Side-chain choices in a minibinder against endoribonuclease L-PSP

A tryptophan, with its broad two-ring side chain, sits on a strand of our target, endoribonuclease L-PSP from leotiomyceta. The site around it also takes in loops and a helical surface.

Target sequence: MLELFYLLLGSTGGWDPNTFEFNTEINAQIDQAFENVDRNLKDAGGKGWSQVFRVNSYHVPINNEALQAMVRNFKKWMPNHKPLWTCVGVTRLGEDDMRVEIEVVALDEPGVGDKN

Starting minibinder, 74 residues: SKEIYKEGKRQLDRKLKLFPDAGIIIVAHMEDSHAWTLYAYDRKTGKVYIYEVSENETKYLGEMTLDEFLEFLR

In silico complex, binder last:
């Protein structure tokens, strides 16, 4: 059996990919963060959220609105599988308007993504 | 199922050590539906609170002590 390849991405915020600014409305920022993760995974040669098995998120603040937005996006982006999700509330992230940061671990099997 | 609980315990332990000032640490998983079961450890109370979260609702399901939760994860 060949080695499994893990596609580990660094932390990803919810910035607009063109302006690098944040929408401070939490649902919009979380929606953008999920799009940014998908883009980063595909840019690395993966297939996006379908390969993610581990999610860590960091929230300022951690509250029901943020958690419900995360679940809405999990349903949208990963309708057919169940990653492990952990999250923590922190007092500040890397930017003043940053309200969410998402780390993922994805499994990209050898020979599948490389041929395209 | 047993492997995902072991991973959840490992992540809780790591986050407790990495974030000593964080008041709430959550381990979440989805077993069979469009909703997530969240186990929210609150340092101030020393208890784990159990929630079911969907896109439109957060439902309190109960609570347990940290020791009871760690036994549950065994």

That tryptophan is the target's W85. However plausible they seem, all structures and binding effects here are computed, not measured. Each step makes one substitution in the best design so far and is judged against that design.

1. The starting design has no reliably modelled position on the target, so we cannot say what H34, on the binder's second strand, touches. What does H34Y do? Prediction: it impairs binding. The placement stays uncertain, leaving no contacts to explain the result.

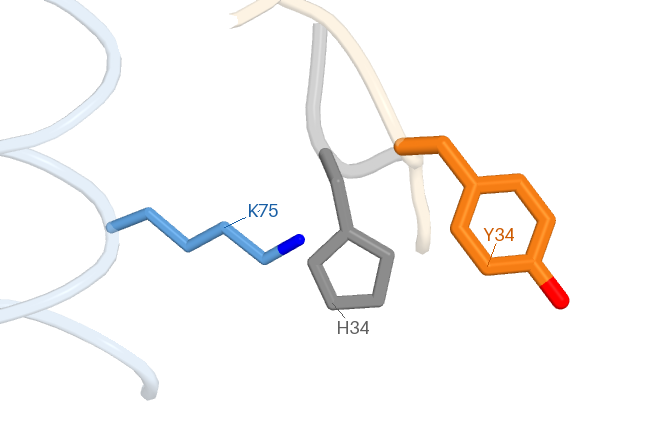
H34Y near target K75, with the old side chain gray, the new one orange and the target residue blue. Dashes in these pictures mark polar contacts in a single prediction; only those that persist from model to model count as bonds in the text.

2. The partners of N56, in a binder loop, are equally unknown. What happens when N56S trades its amide for a small hydroxyl group? Prediction: the substitution is tolerated, without gain. The binder still finds no convincing placement, and we stay with the starting design.

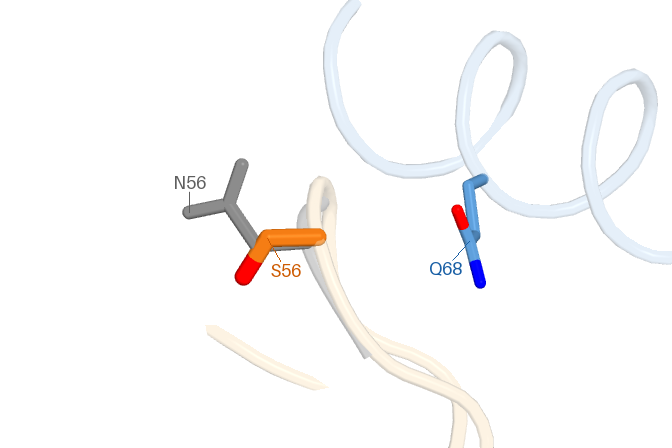
N56S, shown with target Q68.

3. Return to binder H34, still without assignable contacts. What if H34G removes the side chain altogether? Prediction: computed binding goes up sharply, and G34 is carried forward. The binder now has a defined position, with G34 just grazing target V71. So faint a contact suggests an indirect benefit: glycine may relieve crowding, or permit a backbone shape that histidine and tyrosine resist.

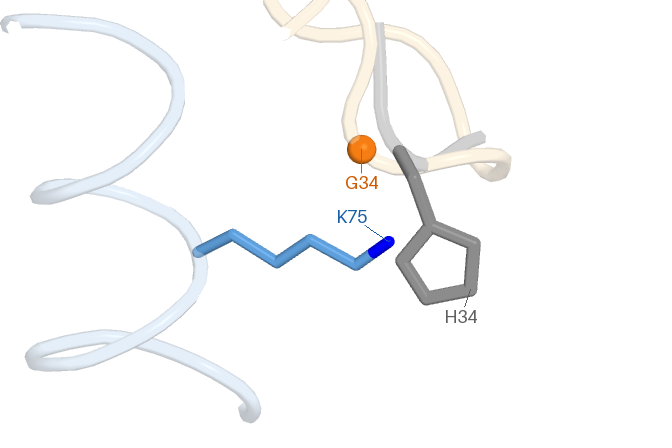
H34G, shown with target K75.

4. In a binder loop, D32 forms a salt bridge with target K82. How does D32Q, longer and neutral, compare? Prediction: the effect is strongly negative. Glutamine only brushes K82. It can form hydrogen bonds but cannot pair charges with lysine, which probably accounts for the loss.

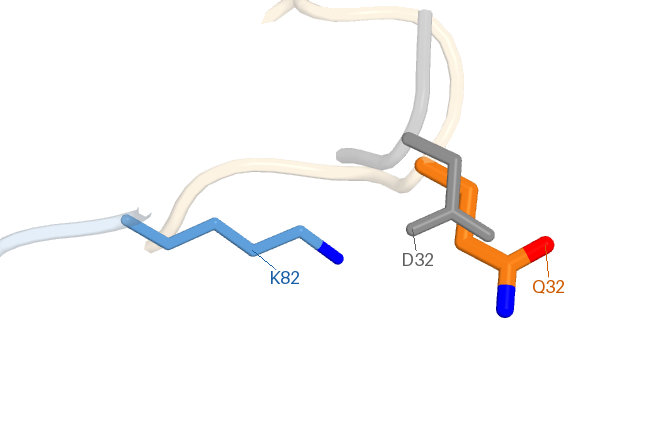
D32Q beside target K82.

5. W36, on the binder's second strand, lies against target V71, F74, P83 and W85. What do you expect from W36M? Prediction: the calculation heavily disfavors it. Methionine still meets V71, F74 and W85 but loses P83. A thin, flexible chain presumably cannot fill this hydrophobic patch as a rigid indole does.

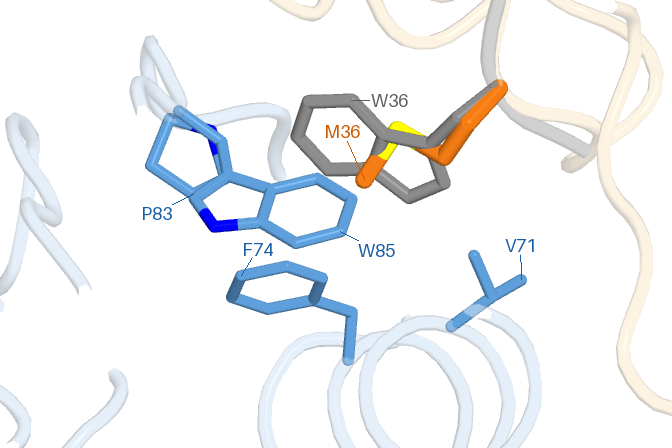
W36M among target V71, F74, P83 and W85.

6. G8, in the binder's first helix, makes no lasting contact with the target. Where does G8M take us? Prediction: it is advantageous, and M8 joins the best design so far. Methionine only skims target L84, but binder I4 now rests on L84, and binder L38 on target W85. Methionine suits a helix better than glycine and may steady the fold, seating these other residues.

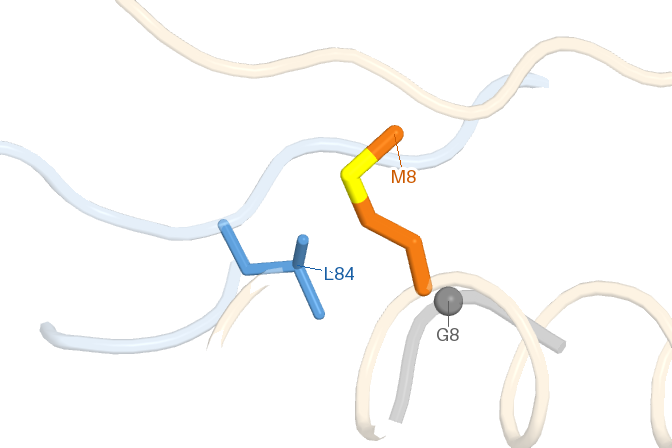
G8M beside target L84.

7. Now take that L38, on the binder's second strand, touching target L67 and W85. How does an aromatic ring fare in L38F? Prediction: it is severely damaging. Phenylalanine keeps both partners and binder V27 gains contact with target T86, but binder I26 loses L67. The larger ring may push the neighbouring packing out of place.

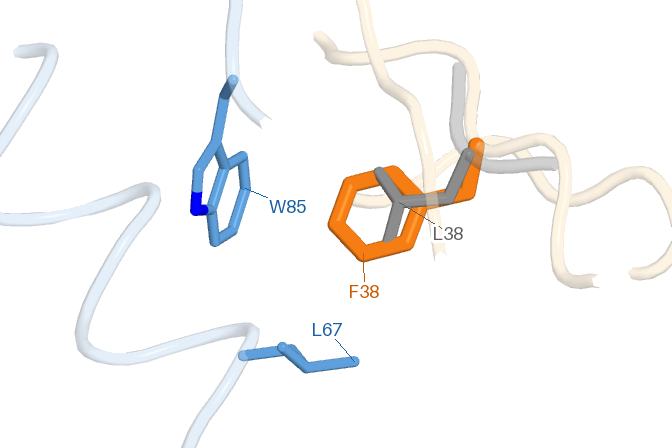
L38F with target L67 and W85.

8. A28, on the binder's first strand, rests against target W85, and their backbones share a hydrogen bond. What follows from adding bulk with A28I? Prediction: computed binding goes down steeply. Isoleucine retains both interactions, yet binder L38 parts from W85. There is probably room here for only a small side chain.

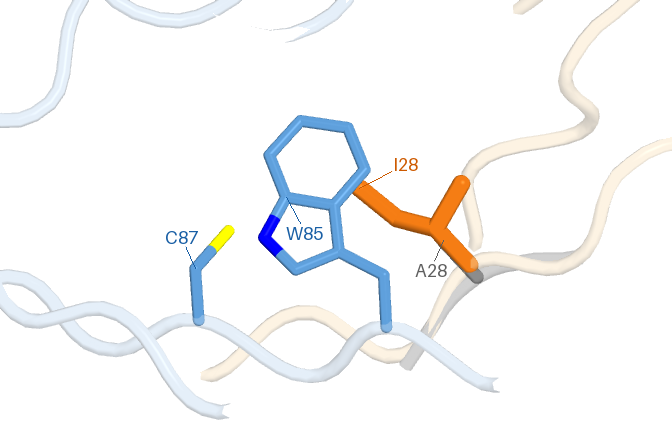
A28I with target W85 and C87.

9. Binder L38 still lies against target L67 and W85. What does a charge do here, in L38E? Prediction: binding is impaired. Glutamate touches W85 but not L67, and binder I26 also loses L67. A carboxylate is costly to bury, and together with step 7 this suggests that both leucine's shape and its hydrophobicity matter.

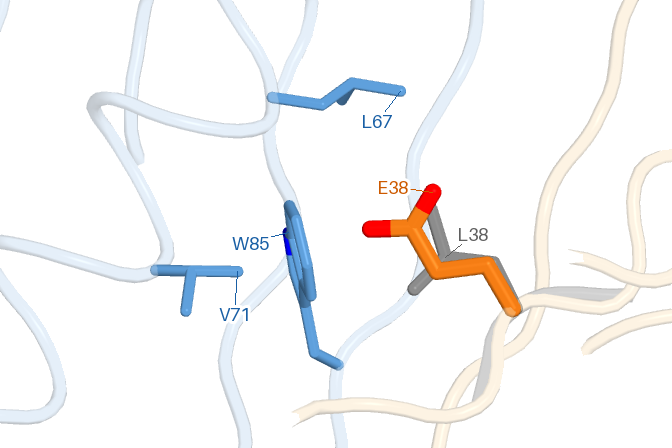
L38E with target L67, V71 and W85.

10. I26, on the binder's first strand, nestles against target I62, L67 and C87, with a hydrogen bond between its backbone and that of C87. Does moving the side-chain branch, in I26L, matter? Prediction: the substitution is strongly disfavored. All the same contacts remain, so they do not explain the loss. Isoleucine's preference for strands, or its exact fit, may be responsible.

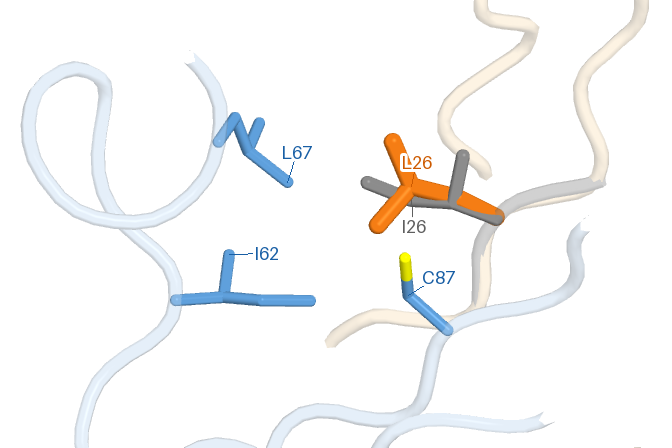
I26L among target I62, L67 and C87.

11. Next door, binder V27 lightly touches target W85 and T86. What comes of the longer reach of V27M? Prediction: binding is essentially unchanged, and valine stays. Methionine settles against T86 while binder L38 loses W85, so gain and loss may cancel.

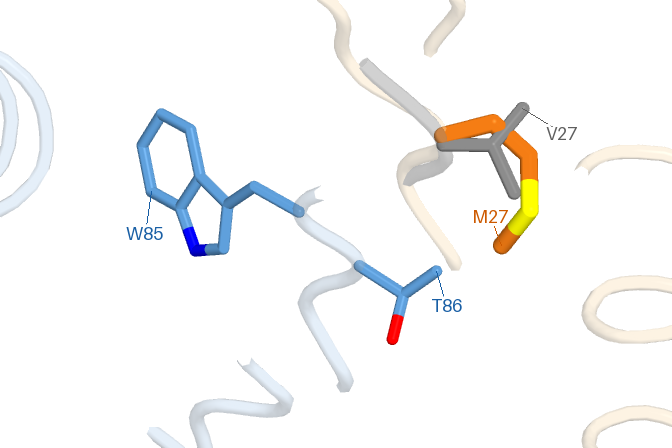
V27M with target W85 and T86.

12. S54, on the binder's third strand, grazes target Q68 and V71. How does the design respond to S54E? Prediction: it is tolerated, with no advantage, so we keep serine. Glutamate makes the same glancing contacts, and its charge probably stays in solvent.

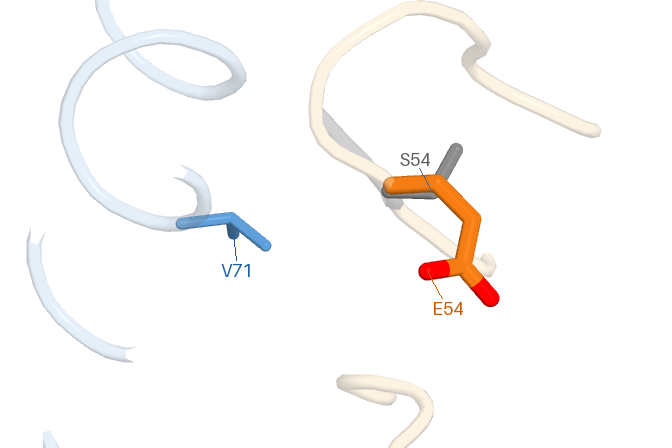
S54E beside target V71.

13. A35, on the binder's second strand, has no consistent partner on the target. What does an amide do here, in A35N? Prediction: it improves binding, and N35 is carried forward. Asparagine forms a hydrogen bond to target K75, and binder E55 now lies against that lysine too. The new bond may hold the flexible lysine where E55 can meet it.

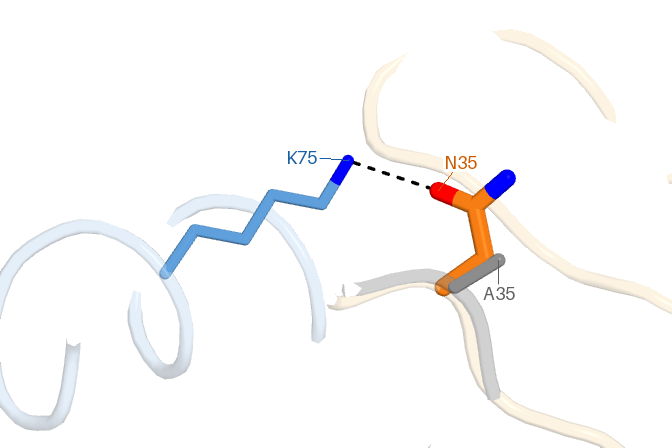
A35N beside target K75.

14. Binder G34 now brushes target V71 and K75. What happens when G34D puts an acid there? Prediction: the effect is negative. Aspartate does form a salt bridge with K75, but binder N35 and E55 lose their contacts with that lysine, and binder D32 loses its bridge to target K82. The new pairing seems to cost more than it brings, consistent with a position that has little room or backbone freedom for a side chain.

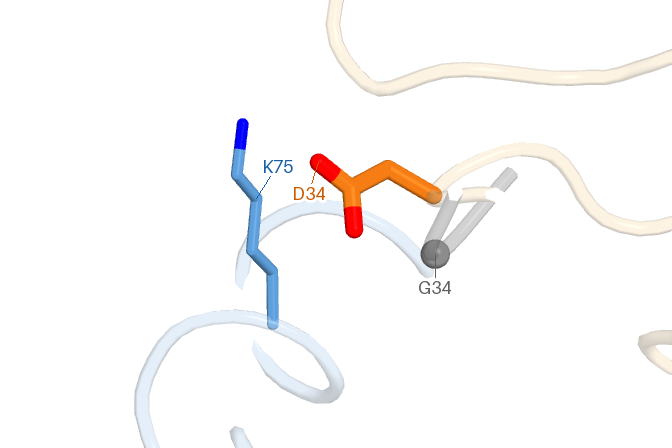
G34D beside target K75.

15. E57, on the binder's fourth strand, makes marginal contact with target Q68. What about a large aromatic group, with E57W? Prediction: computed binding hardly moves, and glutamate remains. Tryptophan's contact with Q68 is just as marginal, suggesting that it finds little surface to cover.

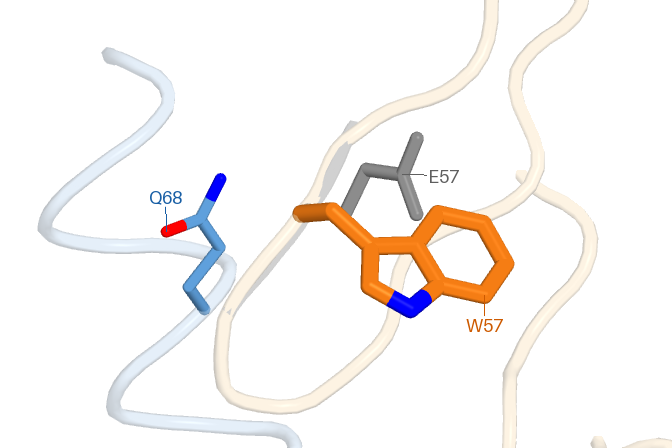
E57W beside target Q68.

16. With the binder in place, its loop residue N56 just reaches target Q68. How does N56T compare? Prediction: the effect is about neutral, and asparagine stays. Threonine likewise only skims Q68. As with serine in step 2, the choice of small polar residue seems to matter little here.

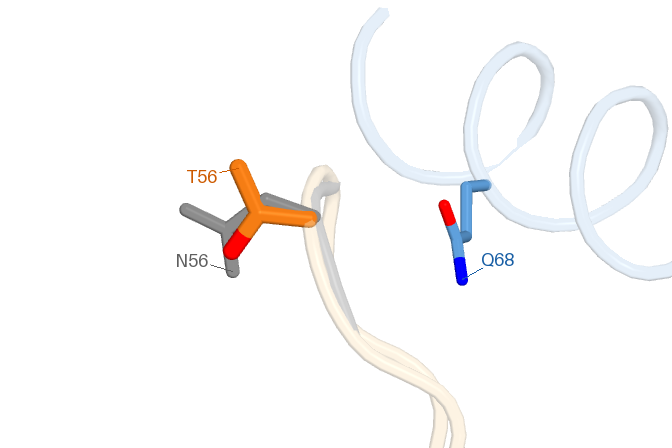
N56T beside target Q68.

The best design overall comes from step 13 and carries G8M, H34G and A35N. It is predicted to bind far better than the start, and its interface is modelled with confidence.

Final sequence: SKEIYKEMKRQLDRKLKLFPDAGIIIVAHMEDSGNWTLYAYDRKTGKVYIYEVSENETKYLGEMTLDEFLEFLR

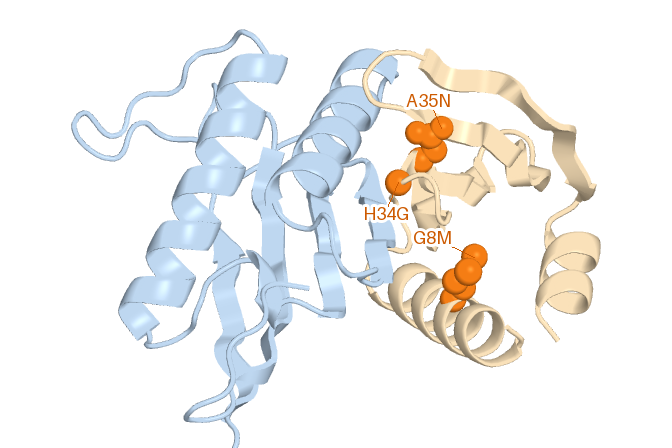
The whole final complex, with the target pale blue, the binder pale orange and the side chains that differ from the start as orange spheres.

What, then, does this target want? The predictions favor a binder strand whose I24, I26 and A28 pair through the backbone with target G89, C87 and W85, together with closely fitted hydrophobic side chains. In the binder that means a beta-branched isoleucine at 26, a small alanine at 28, a broad tryptophan at 36 and a leucine at 38. Binder I4, E7, K15, F19, M30, V53 and T58 extend the modelled interface, though no step tests them.

Among the polar contacts, the calculation favors an acid at binder position 32 for target K82, and an amide at 35, alongside binder E55, for target K75. It also prefers methionine at binder position 8 and glycine at 34, probably for indirect reasons, and is indifferent to the substitutions tried at 27, 54, 56 and 57. The predictions argue against extra bulk at 28, 34 or 38, a charge at 38, a reshaped side chain at 26, a slimmer one at 36, and a new salt bridge bought at the expense of existing polar contacts.